# Fitting a minibinder to an olive disease resistance domain

A binding site that mixes oily and charged side chains poses an awkward problem: a binder must cover the oily ones without stranding the charges or crowding them with like charges of its own. The helical site on the Disease resistance N-terminal domain-containing protein from olive (Olea europaea subsp. europaea) has such a mixture.

Target sequence: MGIENIYLGHFFTILLEKLSSSELLEFLRRLGIEALQEELRTTMLMIKAVLTDVENKQRGKLVSKWLRDLQSSAYKLDELVDRVIKNPSPKKNEAAPTASKLRNISSRLEVLSKEISKLDLVENVTMAPYRTGEMFQMASFME

Starting 64-residue binder: SEKYRVLRLLRAKFPRLFKRINGGGFEEWWREVEREIESRGIDSLSDEEIARIVYRALKRRKRA

Modelled complex:
């Protein structure tokens, strides 16, 4: 488990670098969807900012599920991006399916990024000491 | 600059996350984010540092 967390953080650093590649940008530009690159990058930036915090907390059921879903989606994204980097100017019949898959993965990662606040709410309330003024909110949240 | 583009995209992701908080206005929270970014100088921050500032501000809001 600890070894997986170290590799996952390193994996995300490399994936963020790939998401900045000129090959991916050129592929998306040719299809008129270059904004997707920044959307993917900002989503992954947010996820990575949470990842170290998640690794340092006691892992509950929600955090474990989030990590598994994240890992699955990130591996698929990495595979798709590697495919684009290897062949950034494919024929139309090859490009459209890859672009569709990139959009689908982007949507999945967006959902995961929105769940960060829910995970943080649950884990911080159950694990962190009460901080000023949160006792009532904790009781309400746990119901 | 392109850093403000990243900040704008991060801002767009959070209004739905605030639905369940009920604890205060989104604008007050985002102003806190903006103040911290401005005090540090956005051009001196990496994209990862910007994302961490946004995330940490969200955590502070939840605990307050």
């Amino acid at each position: 488990m600890g070894i997986e967390n170290i590799y996952l953080g390193h994996f995300f650093t490399i994936l963020l670098e790939k998401l900045s590649s000129s090959e991916l940008l050129e592929f998306l530009r040719r299809l008129g969807i270059e904004a997707l690159q920044e959307e993917l990058r900002t989503t992954m930036l947010m996820i990575k900012a949470v990842l170290t915090d998640v690794e340092n907390k006691q892992r509950g059921k929600l955090v474990s599920k989030w990590l598994r879903d994240l890992q699955s989606s990130a591996y698929k994204l990495d595979e798709l991006v590697d495919r684009v980097i290897k062949n950034p100017s494919p024929k139309k019949n090859e490009a459209a399916p890859t672009a569709s898959k990139l959009r689908n993965i982007s949507s999945r990662l967006e959902v995961l990024s929105k769940e960060i606040s829910k995970l943080d709410l649950v884990e911080n309330v159950t694990m962190a000491p009460y901080r000023t003024g949160e006792m009532f909110q904790m009781a309400s949240f746990m119901e | 600059s392109e850093k403000y583009r990243v900040l704008r995209l991060l801002r767009a992701k959070f209004p739905r996350l605030f639905k369940r908080i009920n604890g205060g206005g989104f604008e007050e929270w985002w102003r806190e984010v903006e103040r911290e970014i401005e005090s540090r100088g956005i051009d001196s921050l990496s994209d990862e540092e910007i994302a961490r500032i946004v995330y940490r501000a969200l955590k502070r809001r939840k605990r307050a």

All structures and binding effects described here were computed, and none is an experimental finding. Every mutation was made in the binder, on the running best, which was initially the starting design.

1. Carrying tyrosine 55 to alanine, the binder was predicted to be impaired in binding relative to the running best. Tyr55, on the third helix, had packed against the target's Met46, Ala49, Val50 and Asp53 and hydrogen-bonded to Asp53 and Asp120. A methyl group offers neither that reach nor a hydroxyl, which probably explains why no reliable binding arrangement emerged.

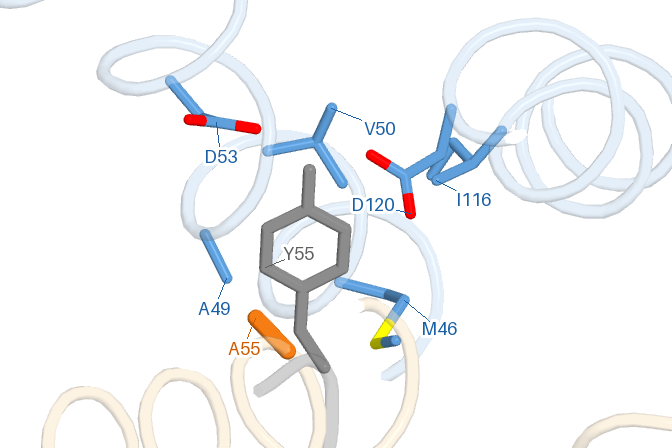
Tyrosine 55 to alanine, overlaid on the earlier pose, with the old side chain gray, the new one orange and target residues including Met46, Val50 and Asp53 blue. The close-ups each come from a single predicted structure, whose polar contacts are dashed; only those that persist from model to model count as bonds in the text.

2. The binder bearing glutamate 2 to arginine, aspartate 47 to leucine and lysine 62 to arginine was predicted to engage the target far more tightly, and became the running best. On the third helix, Leu47 gave up a salt bridge to the target's Arg41 but packed against both Arg41 and Leu45, plausibly a better match for their hydrocarbon surfaces. Arg2 brought a like charge near Arg41, while position 62 left the target's Leu121 and only grazed Val125 and Met127. The pose shifted too, and no single mutation could be credited.

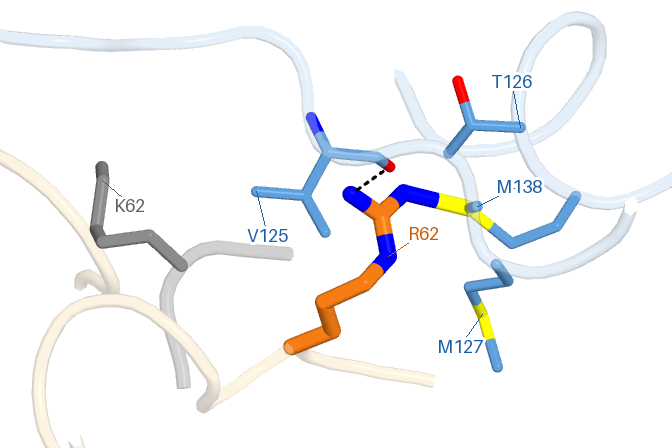
Lysine 62 to arginine, with the old binder overlaid on the new pose, near target Val125 and Met127.

3. Against the running best, the variant with lysine 13 to arginine, arginine 62 to methionine and alanine 64 to glutamate lost on predicted affinity. Arg13, on the first helix, kept the hydrogen bond to the target's Thr43 and the salt bridge to Glu110, but traded packing on Thr42 and Met46 for Glu110 and Lys114. The slimmer lysine may have fitted better, although the pose also moved and Met62 settled against the target's Ser117. Glu64 found no steady partner.

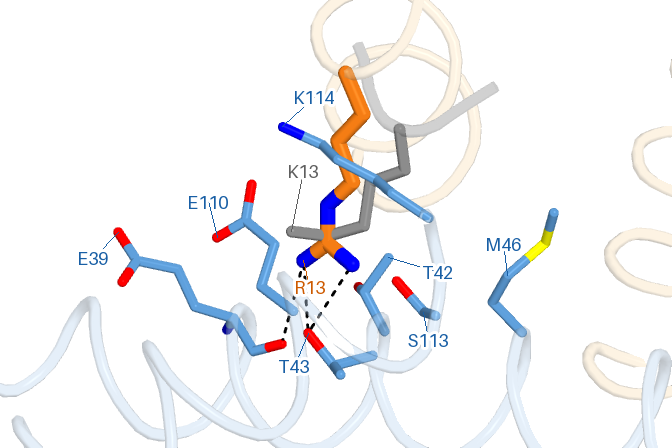
Lysine 13 to arginine among target Thr42, Thr43, Met46, Glu110 and Lys114.

4. With arginine 16 to proline, modelled binding improved, giving a new running best. Arg16, on the first helix, had lain against the target's Lys114, whereas proline merely brushed Ser117. Separating two positive charges may have been worth more than the lost packing.

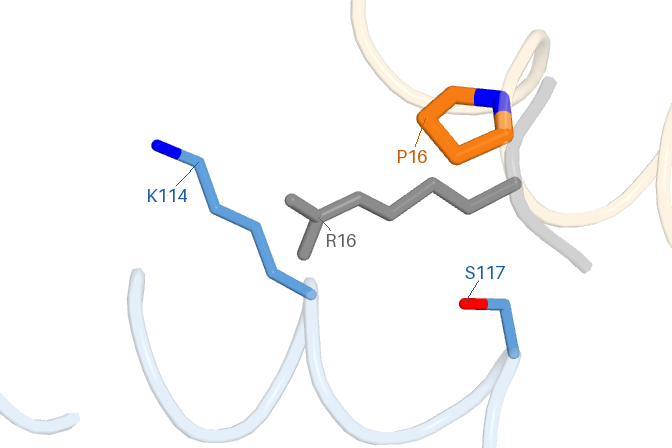
Arginine 16 to proline beside target Lys114 and Ser117.

5. The binder bearing valine 6 to leucine was expected to hold the target less tightly than the running best did. Val6, on the first helix, had only skimmed the target's Glu38, Arg41, Thr42 and Leu45. Leucine packed on Thr42 and Leu45, but the pose shifted and the binder's Leu47 lost Leu45. The extra bulk apparently displaced a useful neighbor.

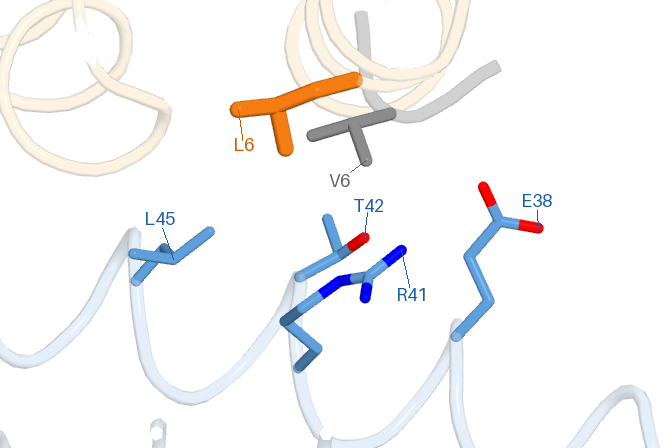
Valine 6 to leucine near target Glu38, Arg41, Thr42 and Leu45.

6. The leucine 10 to isoleucine variant lost heavily on computed affinity. Leu10, on the first helix, had rested on the target's Thr42, and its isomer could not be placed with confidence. Isoleucine branches closer to the backbone, so shape seemed to matter here as well as oiliness.

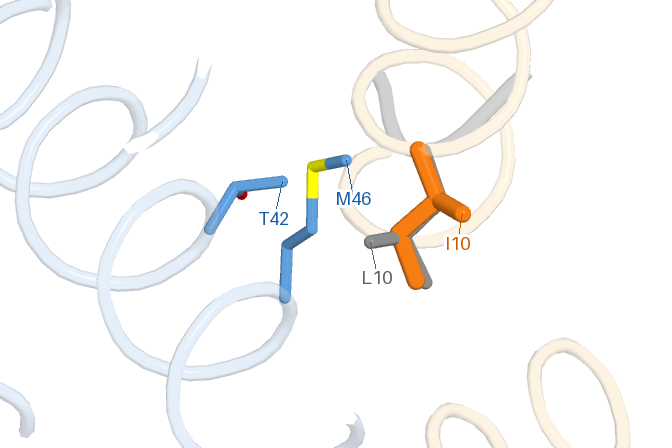
Leucine 10 to isoleucine, overlaid on the earlier pose, near target Thr42 and Met46.

7. Carrying glutamate 34 to glutamine, serine 44 to asparagine and arginine 63 to leucine, the binder was severely impaired in predicted binding, and its placement became uncertain. These positions, in the second helix, a loop and the third helix respectively, had made no steady contact with the target, so the contacts did not explain the loss.

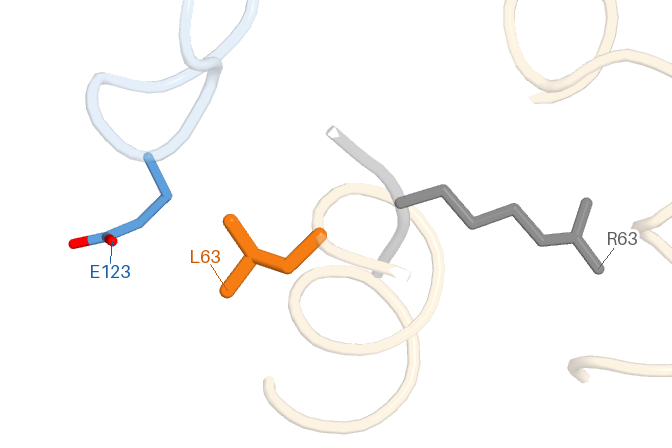
Arginine 63 to leucine near target Glu123.

8. With arginine 62 to phenylalanine, the binder was modelled as engaging far less tightly. In the running best, Arg62 had packed on the target's loop residue Val122 and hydrogen-bonded to its backbone. The ring, unable to donate that bond, packed on Leu121 instead. The pose shifted, and the binder's Arg5 lost its salt bridge to the target's Glu38. A flexible polar side chain may suit this loop better.

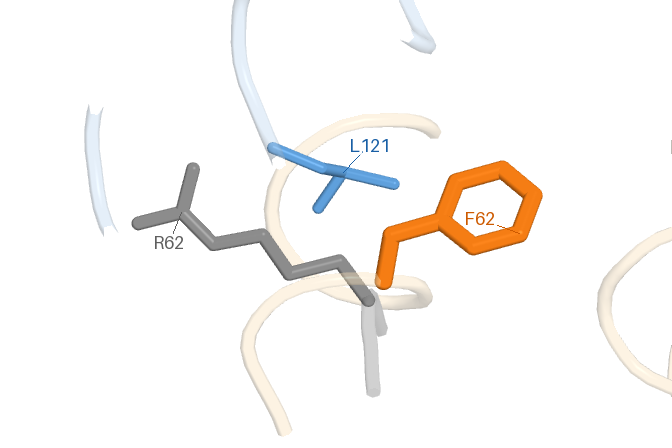
Arginine 62 to phenylalanine, with the old binder overlaid on the new pose, beside target Leu121.

9. The arginine 20 to glutamate variant fell far behind on predicted affinity. Arg20, on the first helix, had packed on the target's Ser117 and hydrogen-bonded to its backbone. Glutamate still packed and bonded with Ser117, but the pose moved and the binder's Ile21 lost the target's Val122. Repulsion from the target's nearby Asp120 was a possible cause.

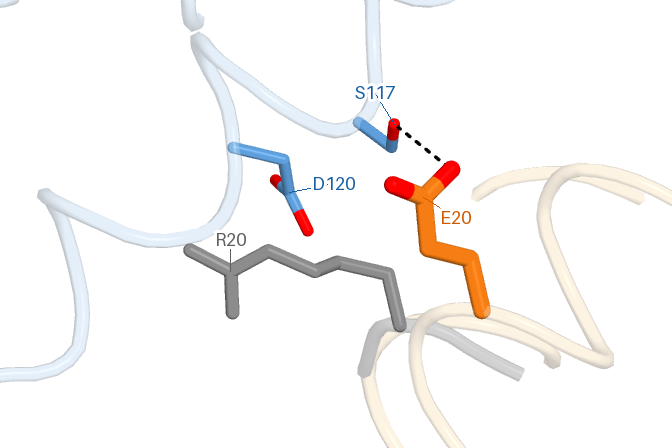
Arginine 20 to glutamate near target Ser117 and Asp120.

10. Carrying lysine 13 to glutamine, glutamate 36 to lysine and tyrosine 55 to phenylalanine, the binder was greatly impaired in computed binding, with no dependable pose. Glutamine could not replace Lys13's salt bridges to the target's Glu39 and Glu110, and phenylalanine lacked the hydroxyl for bonding to Asp53. Either loss could have mattered; Glu36, on the second helix, had no steady target partner.

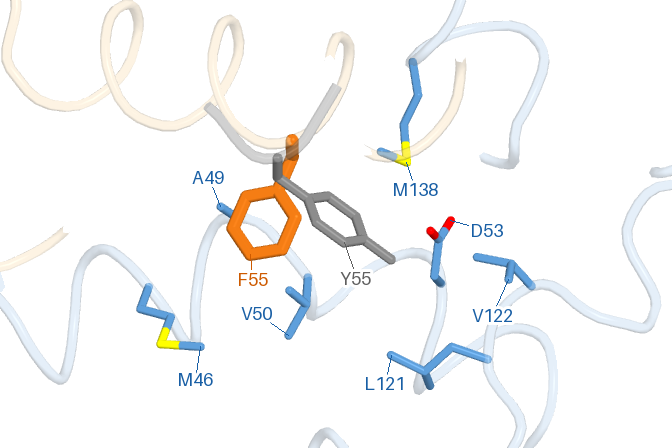
Tyrosine 55 to phenylalanine, overlaid on the earlier pose, near target Ala49, Val50 and Asp53.

11. The binder bearing leucine 17 to alanine, glutamate 48 to tyrosine and tyrosine 55 to leucine was predicted to bind far less tightly, and its position was unresolved. Leu17, on the first helix, had covered the target's Ile116 and Ser117, while Glu48, on the third, had packed on Leu45 and Lys48. Changing both along with Tyr55 disturbed both binding helices, so the blame could not be divided.

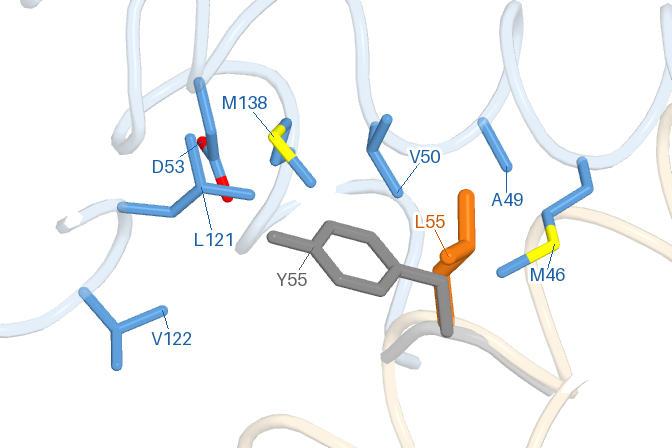
Tyrosine 55 to leucine, overlaid on the earlier pose, near target Ala49, Val50 and Asp53.

12. The variant with proline 16 to alanine, glutamate 48 to isoleucine and tyrosine 55 to isoleucine lost badly on modelled affinity and gave no trustworthy pose. Pro16 had scarcely met the target. The likelier causes were losing an acid beside the target's Lys48 and losing the ring and hydroxyl beside Asp53, though neither was isolated here.

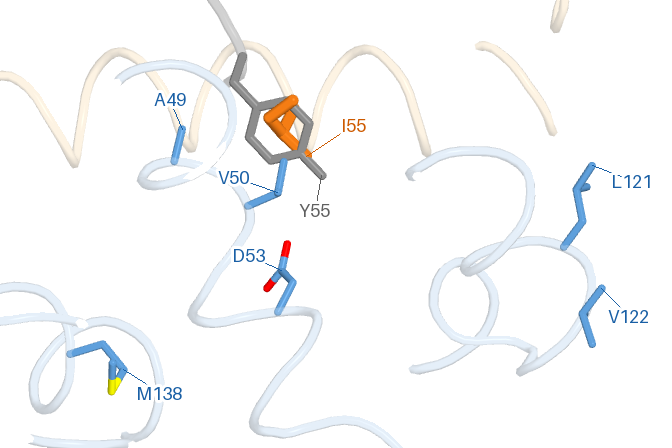
Tyrosine 55 to isoleucine near target Ala49, Val50 and Asp53.

13. With leucine 17 to tyrosine, glutamate 48 to alanine and arginine 56 to lysine, predicted binding was sharply impaired and no convincing complex formed. Tyrosine may have been too bulky against the target's Ile116 and Ser117, and alanine lacked Glu48's reach and charge beside the target's Lys48. Arg56, on the third helix, had made no lasting contact.

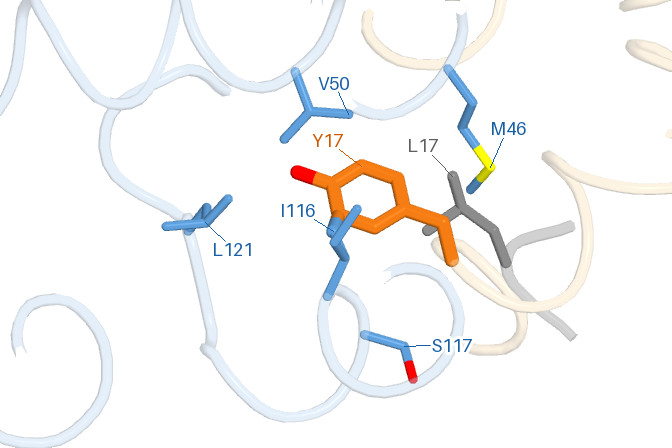
Leucine 17 to tyrosine near target Met46, Ile116 and Ser117.

14. The binder bearing arginine 2 to tyrosine, arginine 40 to methionine and alanine 51 to asparagine was expected to engage far less tightly, and could not be reliably positioned. Ala51, on the third helix, had sat against the target's Leu45, probably a poor place for a larger polar group. Arg2 had packed on the target's Arg41 despite their like charges, while Arg40 had no steady partner. The separate effects remained unknown.

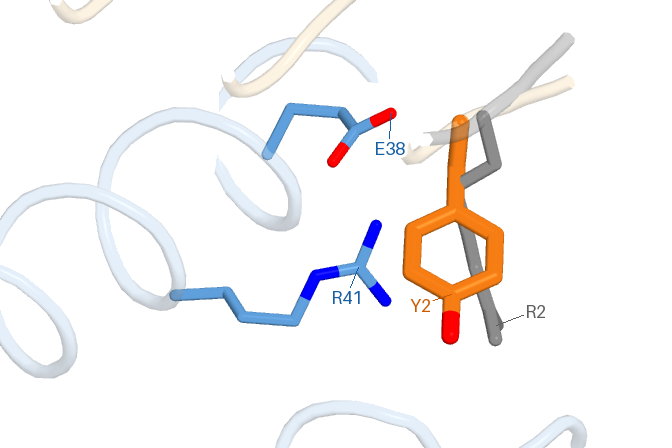
Arginine 2 to tyrosine, overlaid on the earlier pose, near target Glu38 and Arg41.

15. The variant with phenylalanine 14 to tyrosine, proline 15 to serine and arginine 63 to leucine won on predicted affinity and became the running best. Tyr14, on the first helix, kept the ring packing on the target's Met46, while Ser15 and Leu63 made no steady contact. In the shifted pose, the binder's Leu17, Ile21 and Arg52 gained the target's Lys114, Ser117 and Ala49 respectively, though Leu17 left Ile116. The benefit may have come from reseating the helices, with no one mutation clearly responsible.

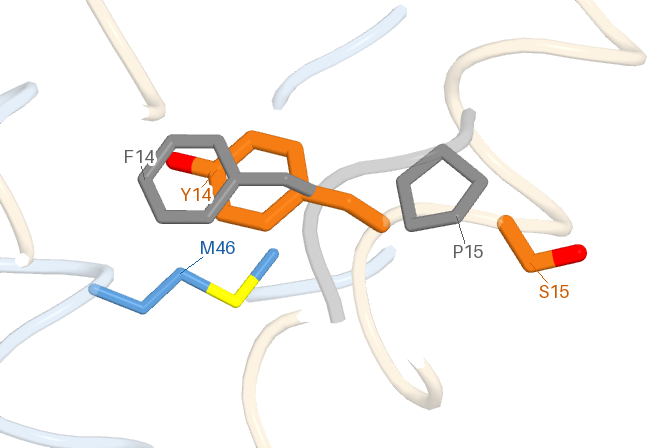
Phenylalanine 14 to tyrosine and proline 15 to serine, with target Met46.

16. Carrying asparagine 22 to aspartate, serine 44 to asparagine and alanine 64 to arginine, the binder was impaired in computed binding. None of these positions held the target before or after. Elsewhere, the binder's Tyr14 gained a hydrogen bond to the target's Ser113, but Lys13 left Met46, Leu17 left Lys114 and Ile21 left Ser117. Any effect was presumably indirect.

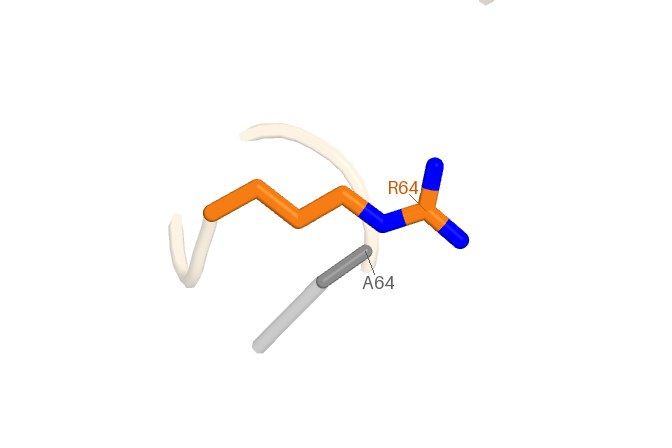
Alanine 64 to arginine, with the old binder overlaid on the new pose and no target residue close enough to draw.

17. The binder bearing glutamate 34 to glutamine, valine 54 to glycine and arginine 61 to alanine was predicted to engage less tightly than the running best did. None of these positions contacted the target steadily, though the binder's Arg62 lost the target's Leu121. Glycine may have loosened the third helix, but the contacts did not settle the cause.

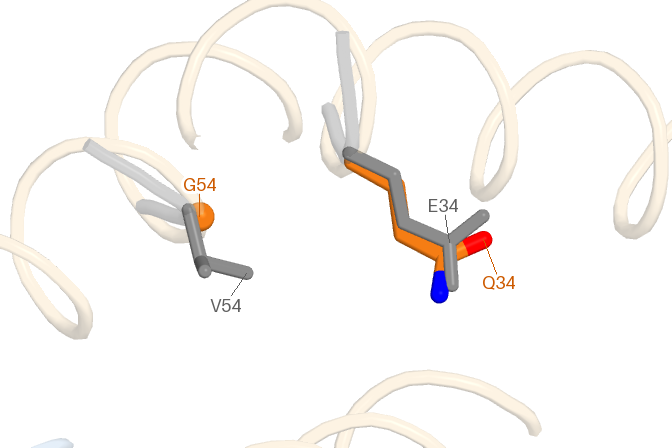
Glutamate 34 to glutamine and valine 54 to glycine, with no target residue close enough to draw.

The overall best was variant 15, which also carried the mutations of variants 2 and 4. Its interface was modelled with confidence, and its predicted binding was far better than that of the starting design.

Final binder: SRKYRVLRLLRAKYSPLFKRINGGGFEEWWREVEREIESRGIDSLSLEEIARIVYRALKRRRLA

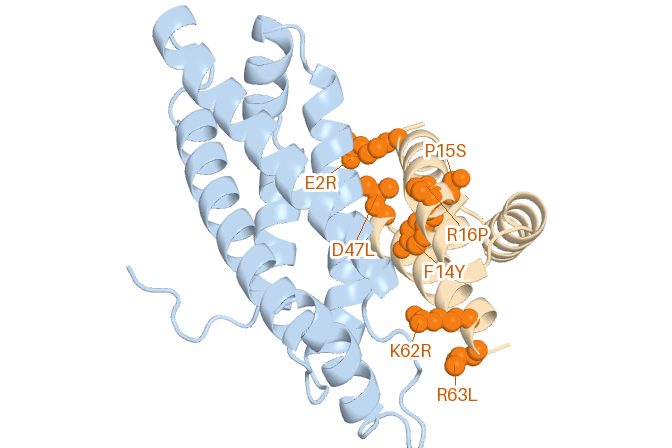
The final complex, with the target pale blue, the binder pale orange and side chains that differ from the start as orange spheres.

The predictions favored a binder whose first and third helices covered the target's Thr42, Leu45, Met46, Ala49 and Val50 with closely fitted side chains. The clearest preferences were binder Leu10 against Thr42 and Tyr55 across Ala49 and Val50, with its hydroxyl at Asp53. Less firmly, since they were changed only alongside other positions, the models favored an aromatic ring at 14 and leucine at 17 on Met46, and Leu47 and a small Ala51 on Leu45.

Around that center, they favored binder Arg20 near the target's Ser117, Arg62 at the loop around Leu121 and, more tentatively, Lys13 between Glu39 and Glu110 and Glu48 beside Lys48. They argued against extra bulk at binder position 6, early branching at 10, arginine at 16 beside the target's Lys114, an acid at 20 and phenylalanine at 62, and against assuming that positions outside the interface were free to change.